# Heavy- and Light-Chain Replacements in an Antibody Fv Against GrdX

## Starting design and its interface

The target is GrdX protein from Synergistales; the sequence used may be a single domain of it. The binder is an antibody Fv, with a heavy chain (HC) and a light chain (LC). Residues are numbered sequentially along each chain, and residues without a chain tag belong to the target. All structures here are computed, and each binding outcome is inferred from how good the modelled interface looks, not from a measurement.

Target sequence: MKVISNNPLVIEKMENTFFVEGTPLDVLLEVRKHLGSGDRLVSMPLPANQRLFMNPYRSIVVDEHSAGLSMKSMQLLENAIERFRMQAFNRSSDAEKDFALMDLEQVLTVLKAM

Starting design: VH: EVKLLESGPGLVQPSQTLSLTCTVSGFSLTKYDISWVRQPPGKGLEWIAAIGLVGWEEYNSALKSRLSINRDTSKSQVFLKMNSLQTEDTAIYFCTRGFNPDPKSYWGPGTMVTVSS VL: DIQMTQSPPSLSASLGDKVTITCQASQDVYNLLAWYQQKPGKAPRQLIRYASKLDLGTPSRFSGSGSGRDFSFSISNVASEDIASYYCLQYFSGSTFGAGTKLEIK

Co-folded model of the target and the binder:
Amino acid sequence: MKVISNNPLVIEKMENTFFVEGTPLDVLLEVRKHLGSGDRLVSMPLPANQRLFMNPYRSIVVDEHSAGLSMKSMQLLENAIERFRMQAFNRSSDAEKDFALMDLEQVLTVLKAM
Amino acid sequence: EVKLLESGPGLVQPSQTLSLTCTVSGFSLTKYDISWVRQPPGKGLEWIAAIGLVGWEEYNSALKSRLSINRDTSKSQVFLKMNSLQTEDTAIYFCTRGFNPDPKSYWGPGTMVTVSS
Amino acid sequence: DIQMTQSPPSLSASLGDKVTITCQASQDVYNLLAWYQQKPGKAPRQLIRYASKLDLGTPSRFSGSGSGRDFSFSISNVASEDIASYYCLQYFSGSTFGAGTKLEIK
Repeated sequence: MKVISNNPLVIEKMENTFFVEGTPLDVLLEVRKHLGSGDRLVSMPLPANQRLFMNPYRSIVVDEHSAGLSMKSMQLLENAIERFRMQAFNRSSDAEKDFALMDLEQVLTVLKAM
Repeated sequence: EVKLLESGPGLVQPSQTLSLTCTVSGFSLTKYDISWVRQPPGKGLEWIAAIGLVGWEEYNSALKSRLSINRDTSKSQVFLKMNSLQTEDTAIYFCTRGFNPDPKSYWGPGTMVTVSS
Repeated sequence: DIQMTQSPPSLSASLGDKVTITCQASQDVYNLLAWYQQKPGKAPRQLIRYASKLDLGTPSRFSGSGSGRDFSFSISNVASEDIASYYCLQYFSGSTFGAGTKLEIK
């Protein structure tokens, strides 16, 4: 498993991470490159709830076991990219650690369900 | 080669401020957490504070009002200050390269701090 | 802060025994738990990360298990070099050591 993320807490606490500087959209665009080389989505690229959707930090879990391109993963990701292009993100310097912790918890929950 | 080395005053008096420095080599402070951990003689380990990749600080809540952690990434140094020292602050103070997911942990040898009149 | 309750505070074992140490967290720490060994006069050494993943150089007779709030650490085939104090550490939010377990050989 690999975690593609702009979240410093994920990088600090998780193995096998790929850091992306920028916004959640930048993370999804990087995920698209990794899917292009044969990785497969484990996380849903659209968040389960509004608080995660508005979060300035985004982490996506992928499986590096390439059996060829996954068209399902690509379709899910392109839909998410379109949604994030239309979304403005709220950012508060007072709550940056709380946003980062919320995103870390969703990664840990995804890995726990496996 | 990854190394960490603590330096500090050795003997200090009650009510004074402790200043400790952790000097690191073999890695960048922008890529790893650094934590301070202390151990009173004959007692267990106590985590005190950490500074993360982007400079976010974390503190043991029982000590937070007396602590300050900061760093100079260009000098590869992490600093810990503790105000209002008491005799129960007597301990060996370690710095360590965080509780990161590395396959191997790295610790300094520790520096003894004795708080005594 | 997250509290870590470690049991037992001390153990006495014969060579070749299996021993088990437990830690309980006051809240969910997922699998962000490590186990440390400390020999007298030395800095601590991490043996296990992610509750169950052996660090480089950790002998395979050491093992860890658990997730969430309840964690176990075991040494099978205890050897004389295993005389040490052992600590759990949660690193999910801040960090918290357990109180430690001193292992002695009979």

In the starting model, the heavy chain covers one end of the site. HC W56, in CDR-H2, lies across P8, L9, Y57, E96, K97 and A100. Beside it, HC V54 touches P8, and HC L53 packs against I11 and E12 while its backbone hydrogen-bonds to E12. The backbone of HC E57 bonds to K97. In CDR-H1, HC D33 sits against E12, which carries the same negative charge. HC P101, in CDR-H3, rests on K13, M14 and E15.

The light chain covers the other end. LC F92, in CDR-L3, packs among L101, E105 and L108, LC L32 fits between K13 and L108, and LC Y30 also meets L108. The backbone of LC Y91 bonds to K13. LC R49 and LC K53 form salt bridges with E15, and the LC Y50 side chain bonds to the backbone of K13 and E15. This design is the first baseline.

## 1. HC I34V, HC W56F and LC Y91F

It seems that HC I34V, HC W56F and LC Y91F, placed together in the baseline, are unfavorable to predicted binding. The baseline stands. HC W56 touches six target residues, whereas F56 keeps only P8 and L9. HC position 34 has no steady target contact before or after. LC F91 keeps the backbone bond to K13 and also packs on it. The smaller ring at HC 56 may cover too little surface, though the three replacements are not separated here.

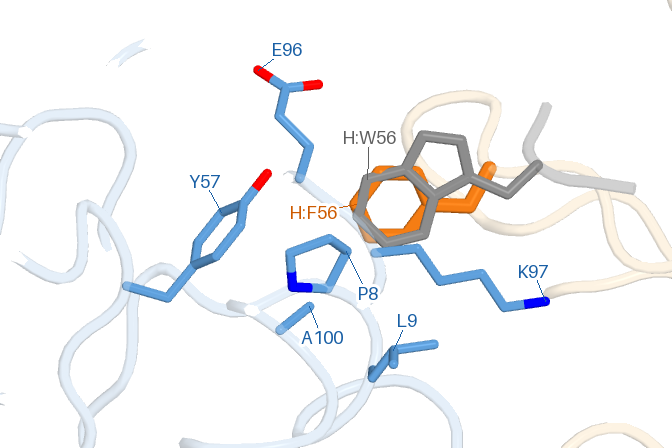
Close-up of HC W56F, with the old side chain in gray, the new one in orange and target residues P8, L9, Y57, E96, K97 and A100 in blue. Only one of the repeated predictions is pictured each time, with dashes for its possible hydrogen bonds; the text goes by what most predictions agree on, which may be fewer bonds.

## 2. HC W56F, HC N100Q and HC P101G

One would expect the variant carrying HC W56F, HC N100Q and HC P101G to bind the target much more weakly than the baseline, which is retained. In the baseline, HC W56 has its broad contact, HC N100 only grazes E12, and HC P101 packs on K13, M14 and E15. The variant's complex is not modelled reliably, so its new contacts cannot be read. Two replacements remove bulk from the interface, which may contribute, but no single one can be blamed.

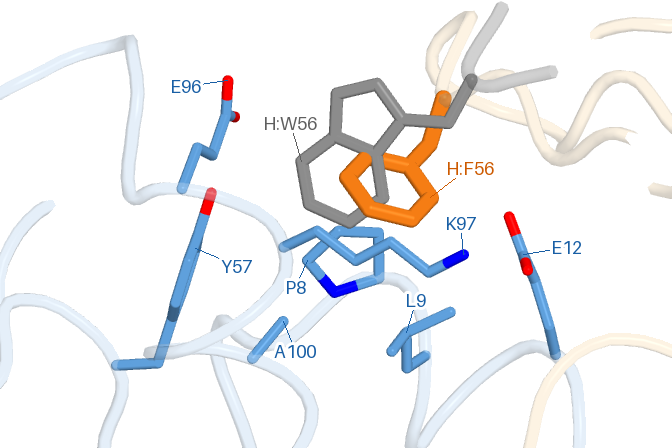
Close-up of HC W56F with target residues P8, L9, E12, Y57, E96, K97 and A100.

## 3. HC P101D, LC R49K and LC F92L

On this prediction, HC P101D, LC R49K and LC F92L together would make binding much weaker, and the baseline is unchanged. HC P101 lies on K13, M14 and E15; LC R49, a framework residue, pairs with E15; LC F92 fills the space by L101, E105 and L108. No trustworthy arrangement emerges for the variant. One plausible factor is that HC D101 brings a negative charge toward E15, but the shared result cannot be divided among the three.

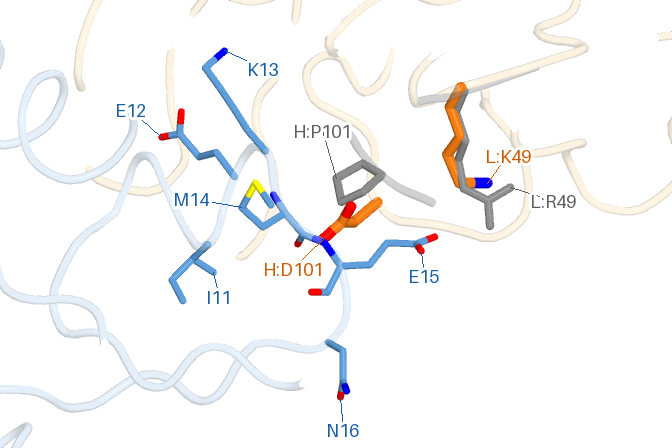
Close-up of HC P101D and LC R49K, the variant laid onto the earlier design's pose, with target residues I11, E12, K13, M14, E15 and N16.

## 4. LC S93D

It seems that LC S93D, when placed in the baseline, is highly unfavorable to predicted binding. The baseline remains as it was. LC S93 is in CDR-L3, next to the important-looking F92, but has no steady target contact of its own. With D93, the model gives no dependable placement of the binder. The contacts therefore do not explain the size of the drop.

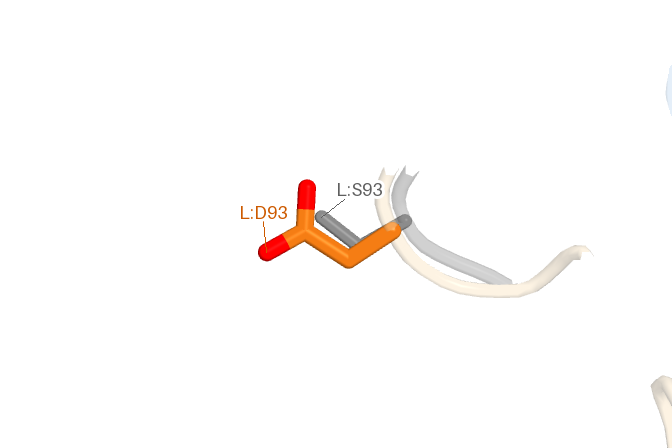
Close-up of LC S93D, the variant laid onto the earlier design's pose, with no target residue close enough to be drawn.

## 5. LC L32Y

One would expect the LC L32Y variant to bind the target much more weakly than the baseline, which carries on. LC L32, in CDR-L1, packs on K13 and L108. Tyrosine is larger and adds a polar hydroxyl, and the modelled complex loses its definition. A likely reading is that this nonpolar spot has little room for a bigger side chain.

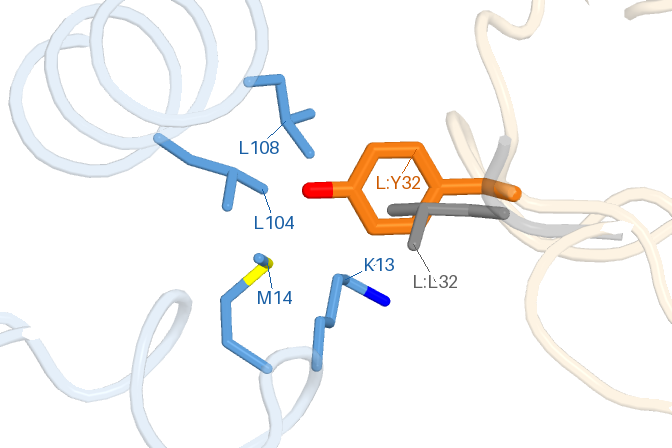
Close-up of LC L32Y, the variant laid onto the earlier design's pose, with target residues K13, M14, L104 and L108.

## 6. LC F92W

On this prediction, LC F92W would make binding much weaker, so the baseline holds. Yet the contacts do not shrink. W92 keeps the neighbors of F92, namely L101, E105 and L108, and adds L104, while LC Y30 gains packing on E105. More contact does not mean a better fit here. The larger ring may strain a space that suits phenylalanine, although the contact pattern alone does not show it.

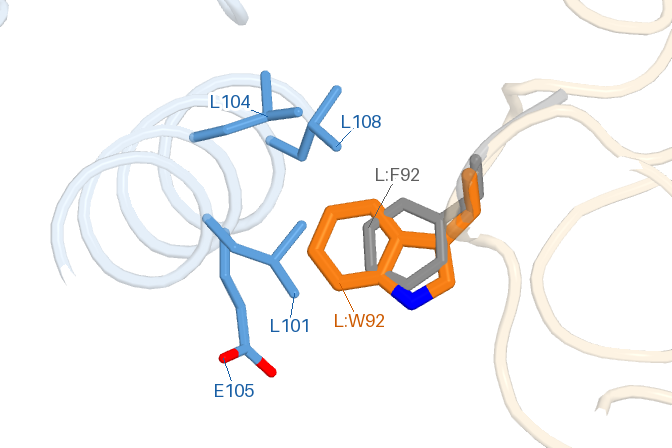
Close-up of LC F92W with target residues L101, L104, E105 and L108.

## 7. HC L29V

It seems that HC L29V, when placed in the baseline, is strongly unfavorable to predicted binding. The baseline is kept. HC L29 belongs to CDR-H1 but makes no steady contact with the target, and the variant yields no clear binding arrangement. Valine is slightly smaller and equally nonpolar, so nothing in the contacts accounts for so large a loss.

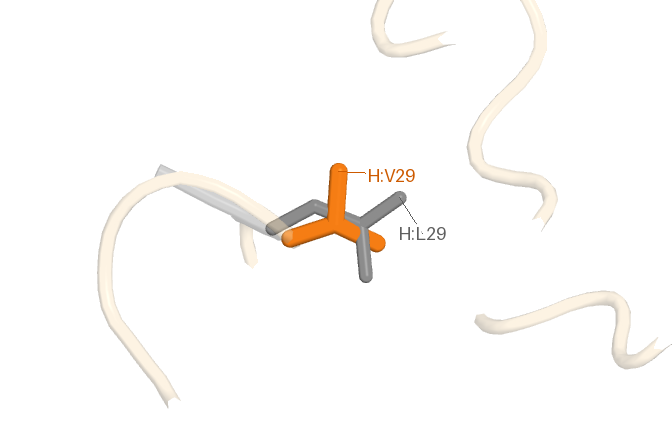
Close-up of HC L29V, the variant laid onto the earlier design's pose, with no target residue close enough to be drawn.

## 8. LC D28S, LC N31S and LC L32K

One would expect the variant with LC D28S, LC N31S and LC L32K to bind the target much more weakly than the baseline, which stays in place. All three sit in CDR-L1. LC D28 and LC N31 have only marginal contact, with K112 and L108 respectively, while LC L32 packs on K13 and L108. The variant's pose is too uncertain to read. K32 would put a positive charge near K13, a plausible cost, but the replacements arrive together.

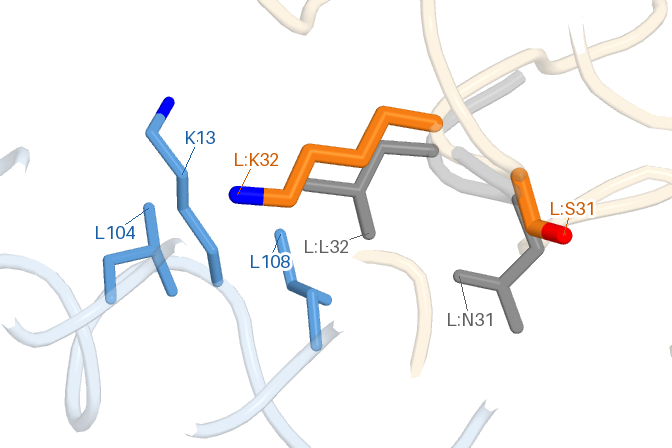
Close-up of LC L32K and LC N31S, the variant laid onto the earlier design's pose, with target residues K13, L104 and L108.

## 9. HC L53F, HC P101Q and LC Y91W

On this prediction, HC L53F, HC P101Q and LC Y91W together would make binding no different, and the baseline is not replaced. HC L53 gives up I11, E12 and its backbone bond to E12, and F53 packs on P8 instead. HC P101 leaves K13, M14 and E15, while the Q101 side chain bonds to the backbone of I11. LC W91 keeps the backbone bond to K13 and packs on it. LC L32 loses L108, but LC F92 gains L104 and LC Y30 gains K112. Losses and gains may roughly cancel.

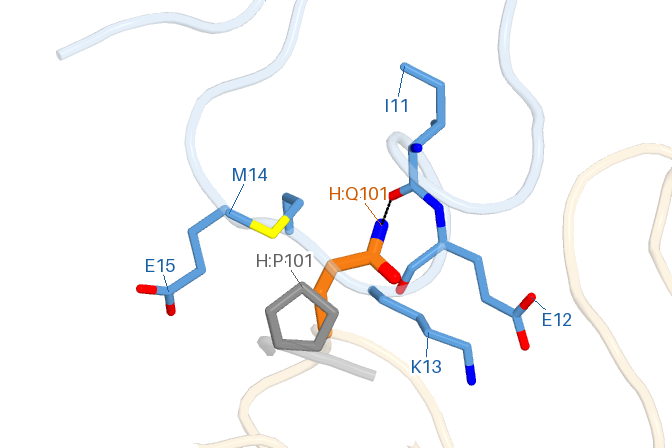
Close-up of HC P101Q with target residues I11, E12, K13, M14 and E15.

## 10. HC D33R

It seems that HC D33R, when placed in the baseline, is favorable to predicted binding. The variant becomes the new baseline, so R33 is carried forward. HC D33 packs on E12 with matching negative charges close together. R33 still packs on E12 but now has an opposite charge, at the price of lying near the positive K13. Relief of the repulsion at E12 probably outweighs the new one at K13.

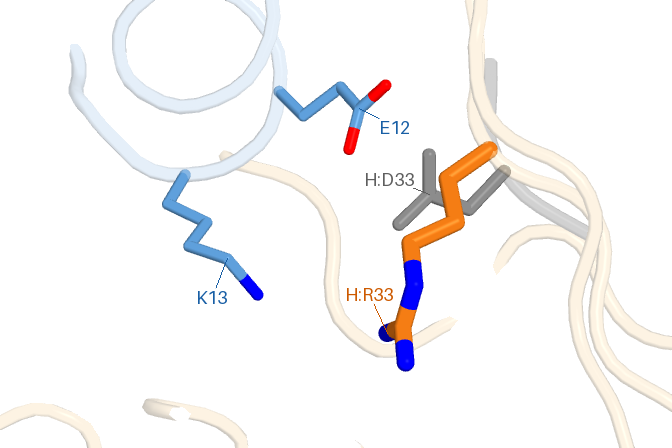
Close-up of HC D33R with target residues E12 and K13.

## 11. HC R33I, HC W56F and LC L32H

One would expect the variant with HC R33I, HC W56F and LC L32H to bind the target much more weakly than the baseline, which keeps R33. HC I33 still packs on E12. HC F56 holds L9, E96 and K97 but loses P8, Y57 and A100. LC H32 swaps its packing on K13 and L108 for a side-chain bond to the backbone of K13. Nearby, LC F92 loses L101, and LC Y30 and LC Y50 lose hydrogen bonds to E105 and E15. Reduced nonpolar packing is a reasonable explanation, shared among the replacements.

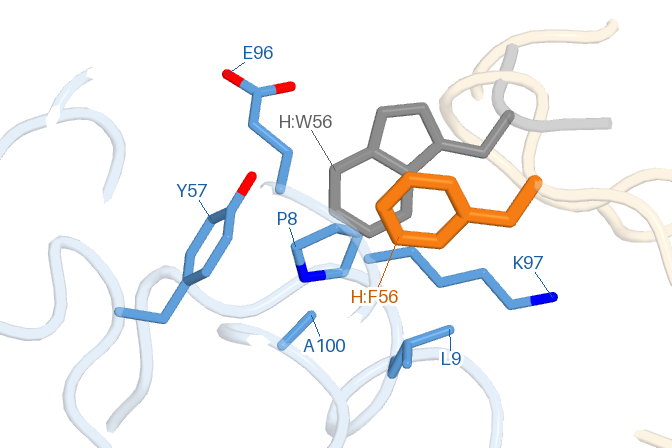
Close-up of HC W56F with target residues P8, L9, Y57, E96, K97 and A100.

## 12. HC E57K, HC K104E and LC Y91F

On this prediction, HC E57K, HC K104E and LC Y91F together would leave binding no different, and the baseline is unchanged. HC position 57 bonds to K97 through its backbone, and LC position 91 bonds to K13 in the same way; both bonds survive. HC position 104 has no steady contact in either version. LC Y50 loses its bond to the backbone of E15. The result fits the idea that backbone bonds can tolerate a new side chain.

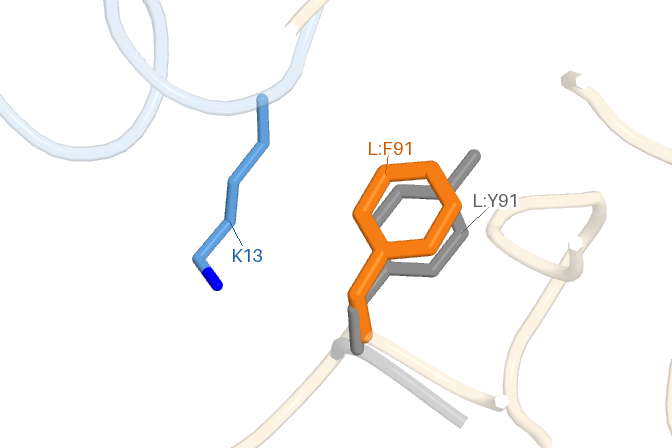
Close-up of LC Y91F with target residue K13.

## 13. HC W56F

It seems that HC W56F, when placed alone in the baseline, is unfavorable to predicted binding. The baseline retains W56. F56 still packs on P8, L9, E96, K97 and A100, but contact with Y57 disappears. With no other replacement present, the loss belongs to this position. The smaller aromatic ring probably covers the surface less completely.

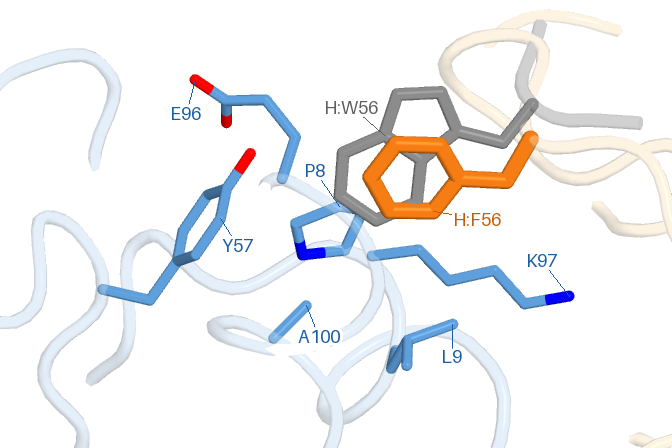
Close-up of HC W56F with target residues P8, L9, Y57, E96, K97 and A100.

## 14. HC N100Q

One would expect the HC N100Q variant to bind the target just as tightly as the baseline, which is not replaced. This CDR-H3 residue only grazes E12, and the longer glutamine does the same. Both side chains are uncharged and polar, so the similar outcome is unsurprising.

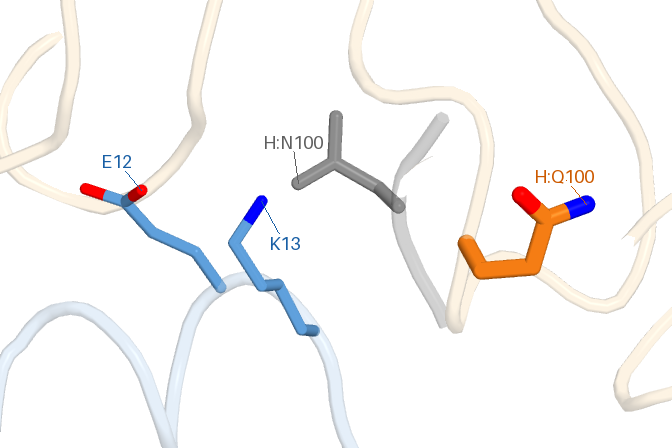
Close-up of HC N100Q with target residues E12 and K13.

## 15. HC R33S, LC Y91F and LC S93D

On this prediction, HC R33S, LC Y91F and LC S93D together would make binding stronger. All three are carried forward in the new baseline. HC S33 touches E12 only lightly, and the positive charge near K13 is gone. LC F91 keeps its backbone bond to K13. LC D93 now packs on L101, whereas S93 had no steady contact. Removing the repulsion at K13 may help, but the gain belongs to the set. LC S93D fared very badly alone in step 4, so its effect may depend on its surroundings.

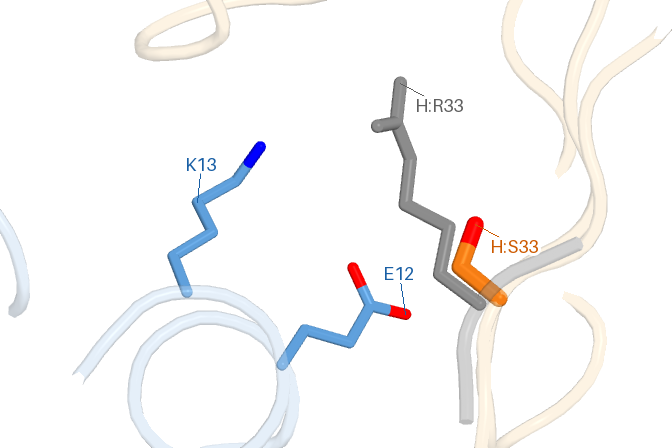
Close-up of HC R33S with target residues E12 and K13.

## 16. HC W56F, HC G98S and HC P101G

It seems that HC W56F, HC G98S and HC P101G, placed together in the baseline, are inconsequential for predicted binding. The baseline stays. HC F56 keeps P8, L9, E96 and K97 but loses Y57 and A100. HC G101 grazes E15, where P101 packs on M14 and E15. HC position 98 has no steady contact either way. The contacts do not show what offsets the lost packing.

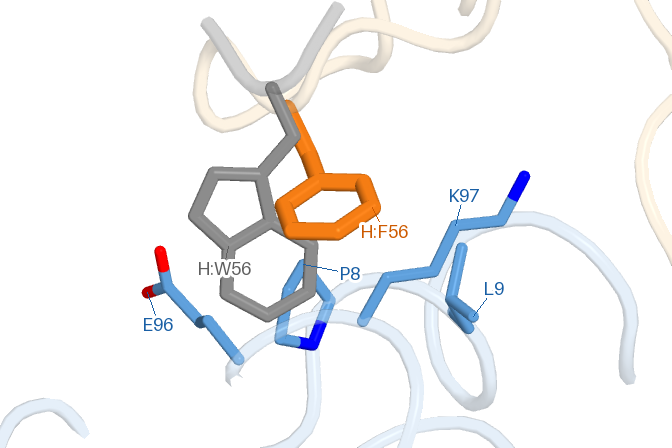
Close-up of HC W56F, the old binder laid onto the new pose, with target residues P8, L9, E96 and K97.

## 17. HC N100Q

One would expect the HC N100Q variant to bind the target about as tightly as the baseline, which remains unchanged. In this baseline N100 has no steady target contact, while Q100 packs on E12. The extra contact from an uncharged side chain seems to add little, in line with step 14.

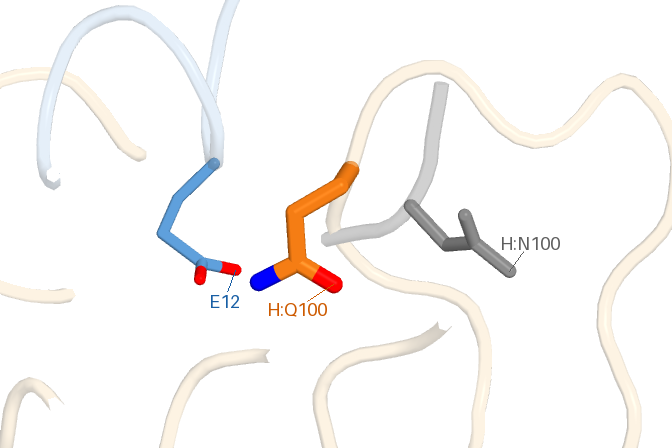
Close-up of HC N100Q with target residue E12.

## Final design

The overall best is the baseline set in step 15. It differs from the starting design by HC D33S, LC Y91F and LC S93D, and its predicted binding is far better than the start's.

Final design: VH: EVKLLESGPGLVQPSQTLSLTCTVSGFSLTKYSISWVRQPPGKGLEWIAAIGLVGWEEYNSALKSRLSINRDTSKSQVFLKMNSLQTEDTAIYFCTRGFNPDPKSYWGPGTMVTVSS VL: DIQMTQSPPSLSASLGDKVTITCQASQDVYNLLAWYQQKPGKAPRQLIRYASKLDLGTPSRFSGSGSGRDFSFSISNVASEDIASYYCLQFFDGSTFGAGTKLEIK

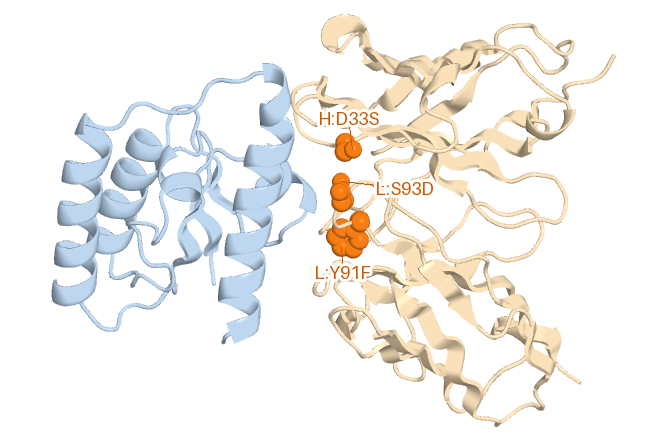
The whole final complex, with the target in pale blue, the binder in pale orange and the side chains that differ from the start as orange spheres.

## What this target favors in a binder

The predictions favor a broad aromatic side chain at HC 56, covering P8, L9, Y57, E96, K97 and A100. Tryptophan beats phenylalanine when tested alone, although one combined variant containing F56 holds level.

At the leucine-rich helix surface, they favor phenylalanine at LC 92. Tryptophan is much worse alone, and leucine appears only in a failing group. LC 32 favors a compact nonpolar leucine between K13 and L108. Tyrosine is much worse alone, and lysine and histidine occur only in groups that do badly.

At HC 33, the advice is to avoid a negative charge beside E12. Arginine improves on aspartate, and serine belongs to the still better final set. Isoleucine is tested only in a losing group, so it remains unresolved.

E15 is met by positive side chains at LC 49 and LC 53. Keeping them is sensible on charge grounds, but no step isolates either one. K13 and K97 accept backbone bonds from LC 91 and HC 57, where changed side chains can be tolerated. HC N100Q is neutral alone, while the changes at HC 101 give mixed results, always in company.

Two cautions remain. HC L29 is best left alone despite having no steady target contact, and LC S93D should be judged only in its context. Added contact is not a reliable guide by itself: the predictions favor side chains that match the size and charge of their surroundings.